# Nanobody swaps against phospholipase A2 from Anatidae

Target: MNSLLVLALLPADFPPGSSLAGGNLWDLQKMLTKVTGRNAILYYSFYGCYCGLGGRGRPKDATDRCCQLHDTCYDGLLRHGCDAKKQRYRYSWHGGSPTCHRDSWCAQLSCECDRSLGLCLRSSRRSYSKRYRLYPRYRCR

Starting nanobody (both chains numbered sequentially): QVQLQESGGGLVQPGGSLRLSCAASGSISDDELMGWYRQPPGKQREWVATIIGEGVKFYADSVKGRFAISRDNAKNTVYLQMNDLKPEDTAVYYCNARTRKTKSWGQGTQVTVSS

Every structure and outcome here is computed, and no binding has been measured.

## Trial 1

Problem: The binder's F58, in CDR2, rests against target C73 and C113. Would the F58L variant be predicted to bind less well than the starting design?

Solution: No, far better, and it becomes the incumbent. Leucine keeps those contacts and adds target E112, while binder I52 reaches target C73 and binder E46 forms a salt bridge with target R102. The smaller side chain probably lets the surfaces sit closer.

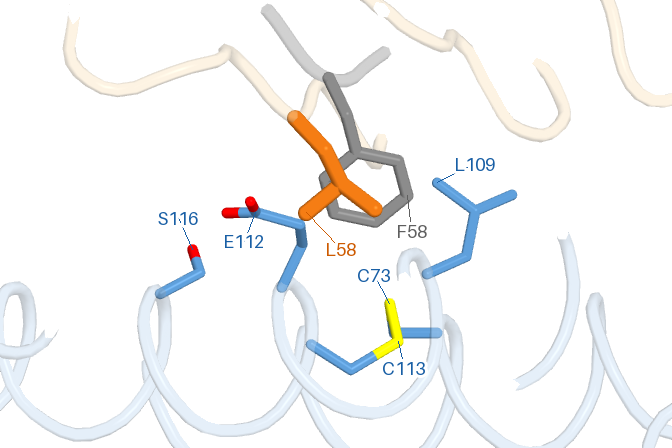
F58L, with the old side chain gray, the new one orange and target residues, including C73, E112 and C113, blue. Only one of the repeated predictions is pictured each time, with dashes for its possible hydrogen bonds; the text follows the consensus of the predictions, so the two can differ.

## Trial 2

Problem: Binder D30 in CDR1 has no lasting target contact, and V56 in CDR2 touches target T72 and C73. Does D30L with V56Q improve predicted binding?

Solution: No, it is a regression. L30 stays free, and Q56 trades target T72 for L69. A polar amide may suit this largely nonpolar patch poorly, though neither swap is tested alone.

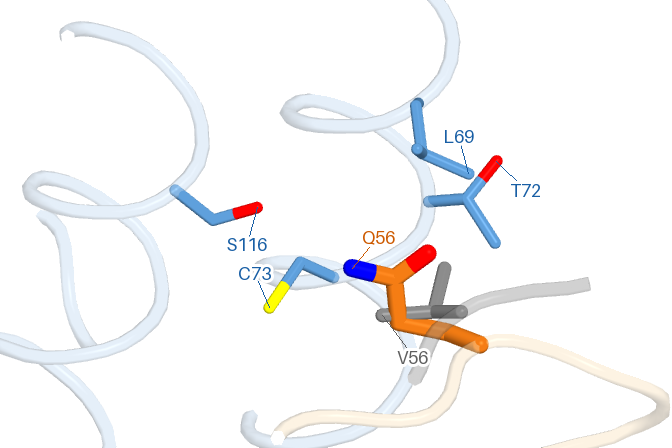
V56Q beside target L69, T72 and C73.

## Trial 3

Problem: Binder V56 touches target T72 and C73, and R98 in CDR3 lies along target W105. What is the computed verdict on V56F with R98F?

Solution: Unfavourable, with weaker predicted binding. F56 trades target T72 for L69, while F98 keeps W105 and gains a backbone hydrogen bond with target H80. Binder I52 slips from target C73 to G76, so added bulk may shift CDR2, but either ring could be responsible.

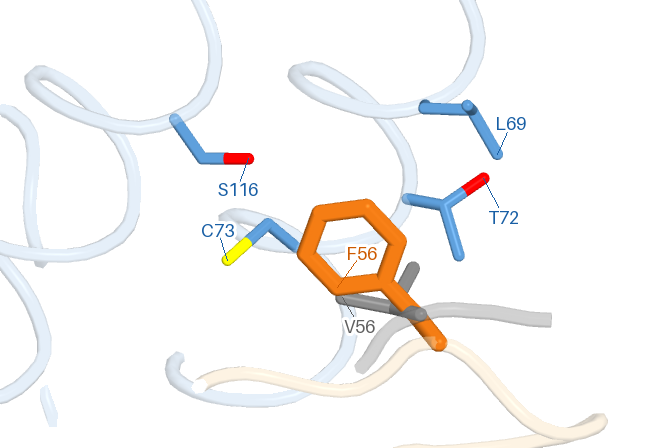
V56F beside target L69, T72 and C73.

## Trial 4

Problem: Binder L33 in CDR1 nestles among target L77, H80 and W105, with a backbone hydrogen bond to H80. Up, down or flat: predicted binding after L33Y?

Solution: Down. Tyrosine adds target L109 and a hydrogen bond to W105, but loses the backbone bond. Binder W47 and I52 also leave target Q108 and C73, respectively, suggesting that the large ring disturbs neighbouring packing.

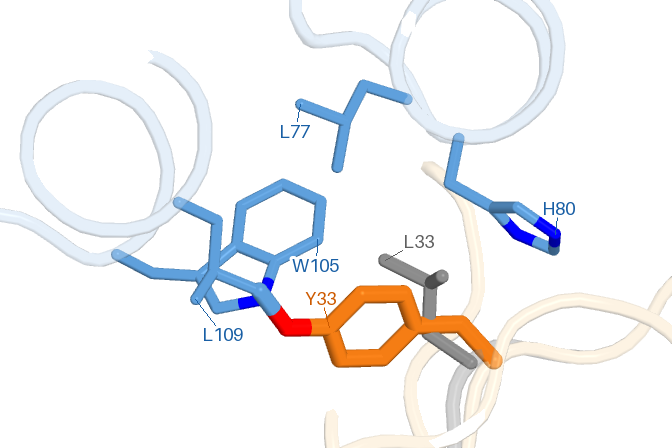
L33Y among target L77, H80, W105 and L109.

## Trial 5

Problem: Binder I52 in CDR2 leans on target C73. Does I52T weaken or strengthen the modelled association?

Solution: It weakens it greatly. Threonine holds no steady contact, and binder E54 does not compensate despite newly touching target T72 and forming a salt bridge with target R79. The position seems to need isoleucine's nonpolar reach.

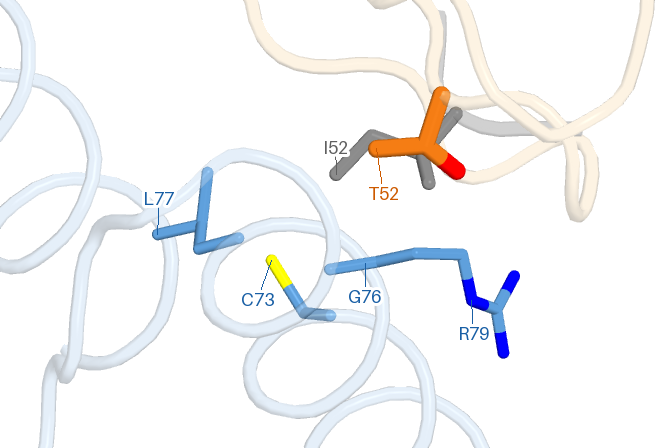
I52T near target C73, G76 and L77.

## Trial 6

Problem: Binder D30 makes no persistent contact with the target. What would you expect D30M to do to binding strength, if anything?

Solution: Probably nothing: the prediction is about the same, and the incumbent stays. Nearby contacts shuffle, but methionine also finds no partner, which likely explains why removing the charge matters so little.

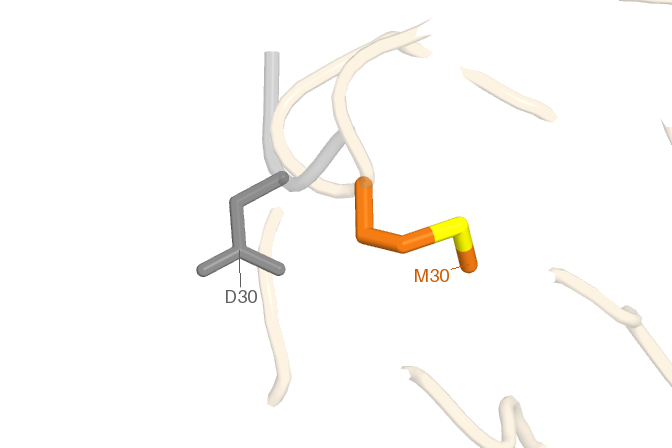
D30M, with no target residue close enough to draw.

## Trial 7

Problem: Binder L33 touches target L77, H80 and W105, and binder R98 shares W105. Would the variant with L33I and R98H be predicted to bind less well than the incumbent?

Solution: No, better, and both swaps carry forward. I33 keeps the packing but drops its backbone hydrogen bond with target H80. H98 now makes such a bond and also hydrogen-bonds to W105 while lying against it. A compact polar ring may suit this spot, though the credit cannot be divided between the swaps.

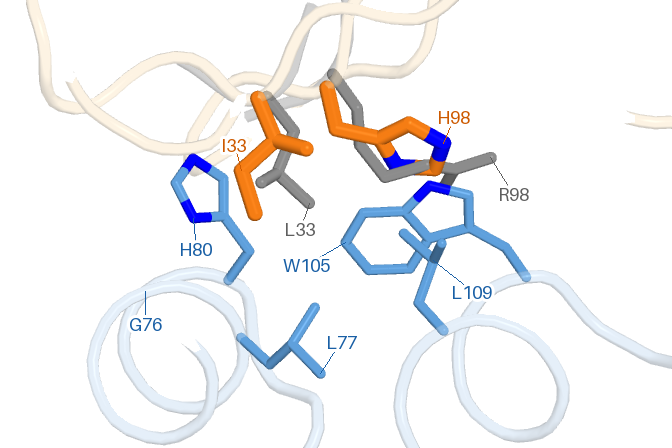
L33I and R98H near target L77, H80 and W105.

## Trial 8

Problem: Binder L58 now sits against target C73 and E112. Does L58I improve predicted binding?

Solution: No, it is a large regression. Isoleucine only grazes target L109, E112 and S116, and binder I52, V56 and H98 also lose contacts. Since phenylalanine fared much worse too, the site apparently selects for leucine's shape, with its branch farther from the backbone.

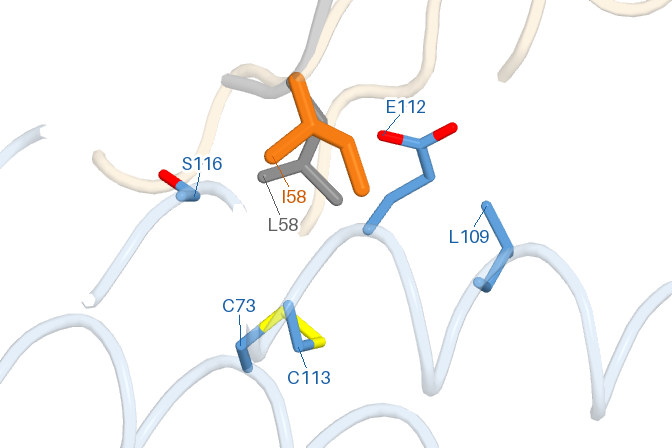
L58I near target C73, L109, E112 and S116.

## Trial 9

Problem: In the binder's CDR3, N96 brushes target W105 and T99 brushes target H80. What is the computed verdict on N96I with T99S?

Solution: Unfavourable: predicted binding weakens. I96 has no steady contact, and S99 still skims H80. Such marginal changes do not explain the loss.

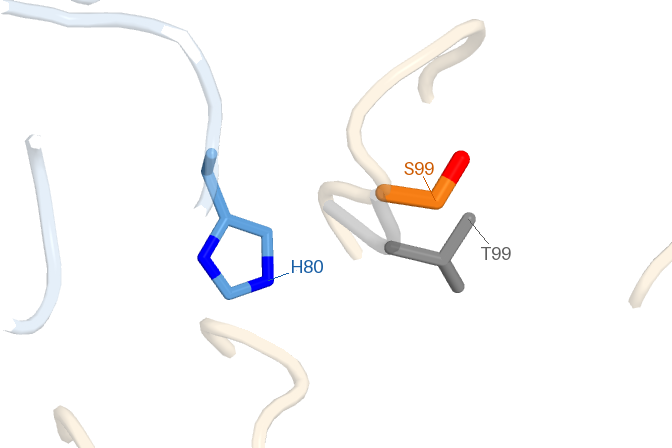
T99S beside target H80.

## Trial 10

Problem: Binder D31 in CDR1 forms a salt bridge with target R79 and a backbone hydrogen bond with H80, while binder V56 covers target L69, T72 and C73. Up, down or flat: predicted binding after D31E with V56L?

Solution: Down. E31 keeps the backbone bond but loses the salt bridge, and L56 loses L69. Glutamate may be too long to pair with R79, though either swap could account for the decline.

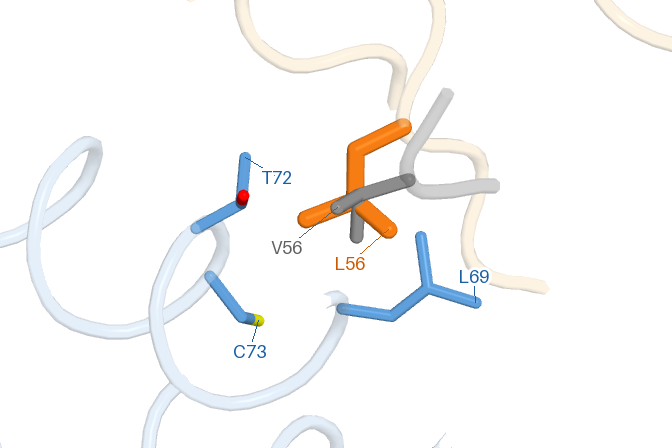
V56L beside target L69, T72 and C73.

## Trial 11

Problem: Binder E32 in CDR1 lightly touches target H80, and binder V56 meets target L69, T72 and C73. Does E32T with V56I weaken or strengthen the modelled association?

Solution: Neither, so the incumbent stays. T32 remains peripheral and I56 keeps valine's partners, although binder I52 leaves target C73. Isoleucine branches next to the backbone as valine does, which may preserve the fit.

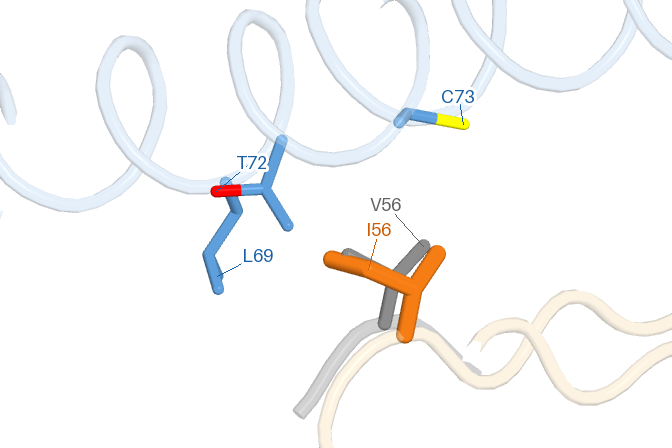
V56I beside target L69, T72 and C73.

## Trial 12

Problem: Binder T50 in CDR2 abuts target L109. What would you expect T50V to do to binding strength, if anything?

Solution: Probably weaken it, and the computed drop is large. Valine still touches L109, but binder W47 loses target Q108 and L109, and binder I52 loses target C73. Because valine is nearly threonine's shape, the hydroxyl may be what keeps these neighbours positioned.

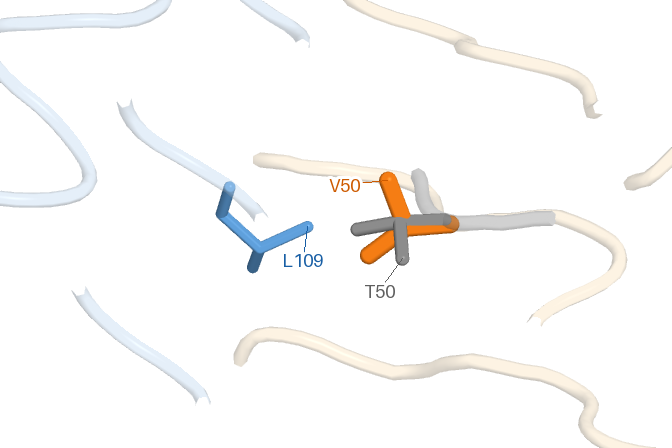
T50V beside target L109.

## Trial 13

Problem: Binder E32 grazes target H80, and T102 in CDR3 has no steady partner. Would the variant with E32D and T102S be predicted to bind less well than the incumbent?

Solution: No, better, and it becomes the incumbent. D32 still just brushes H80 and S102 stays free, so the contacts leave this gain unexplained.

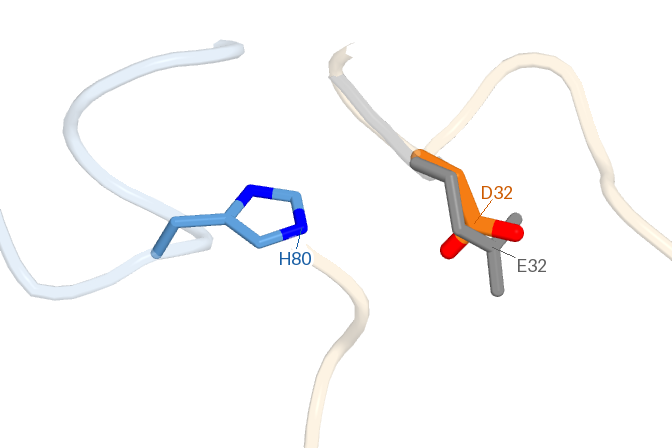
E32D beside target H80.

## Trial 14

Problem: Binder H98 rests on target W105 and makes a backbone hydrogen bond with H80, which binder R100 in CDR3 skims. Does H98N with R100Y improve predicted binding?

Solution: No, it is a regression. Both new residues retain those contacts, but binder I52 loses target L77. Asparagine may cover W105 less fully than histidine, although its effect cannot be separated from tyrosine's.

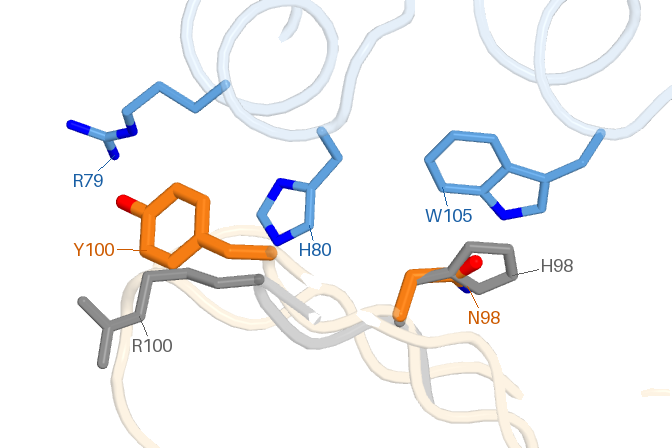
H98N and R100Y near target R79, H80 and W105.

## Trial 15

Problem: Binder T50 lies against target L109. What is the computed verdict on T50R?

Solution: Unfavourable, with much weaker predicted binding. Arginine keeps L109, but binder I33, W47 and I52 lose target L77, L109 and C73, respectively. A long charged chain probably crowds this nonpolar area. As with valine, the neighbours suffer, suggesting that both threonine's size and its hydroxyl matter.

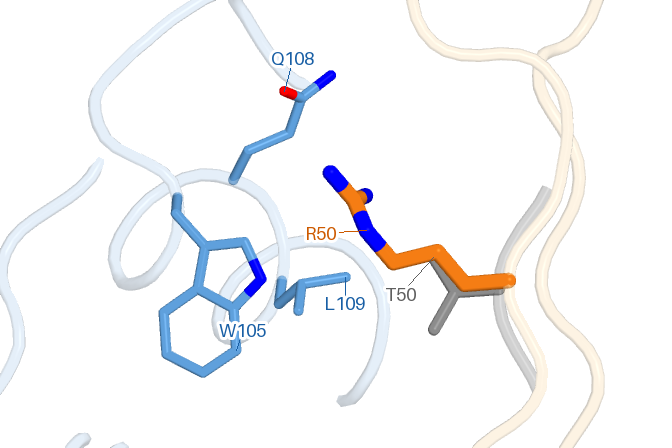
T50R near target W105, Q108 and L109.

## The resulting design

The overall best, from trial 13, carries E32D, L33I, F58L, R98H and T102S and is predicted to bind far better than the start.

Final sequence: QVQLQESGGGLVQPGGSLRLSCAASGSISDDDIMGWYRQPPGKQREWVATIIGEGVKLYADSVKGRFAISRDNAKNTVYLQMNDLKPEDTAVYYCNAHTRKSKSWGQGTQVTVSS

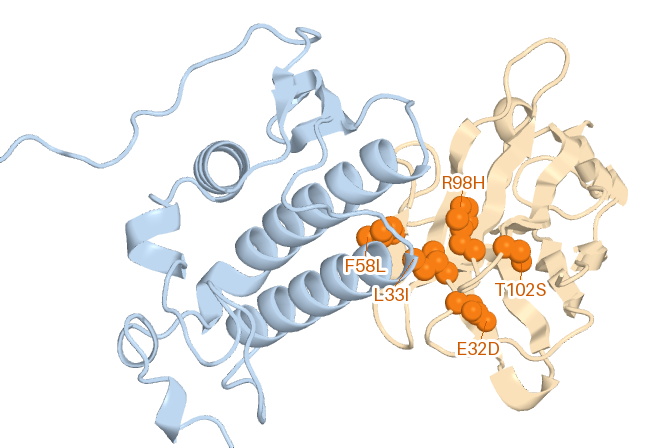
The final complex, with the target pale blue, the binder pale orange and side chains that differ from the start as orange spheres.

## What this target wants

The predictions favor closely fitted, mostly nonpolar side chains against the target's helices. In the binder's CDR2, that means leucine at 58 against target C73 and E112, isoleucine at 52 against C73 and L77, valine or isoleucine at 56 over L69, T72 and C73, and threonine at 50 beside L109. Binder I33 and H98, introduced together, engage target H80 and W105, while framework W47 covers target Q108, L109 and E112.

Polar contacts complete the modelled interface: binder D31 pairs with target R79, and framework D61 and Q44 meet target R115 and R102, respectively, though those framework residues are never varied.

The predictions disfavor tyrosine at binder position 33, threonine at 52, phenylalanine or isoleucine at 58, and valine or arginine at 50. Glutamine, phenylalanine and leucine at 56, and glutamate at 31, are suspect but appear only in paired swaps. Above all, avoid swaps that loosen the neighbours' packing, even when they add contacts of their own.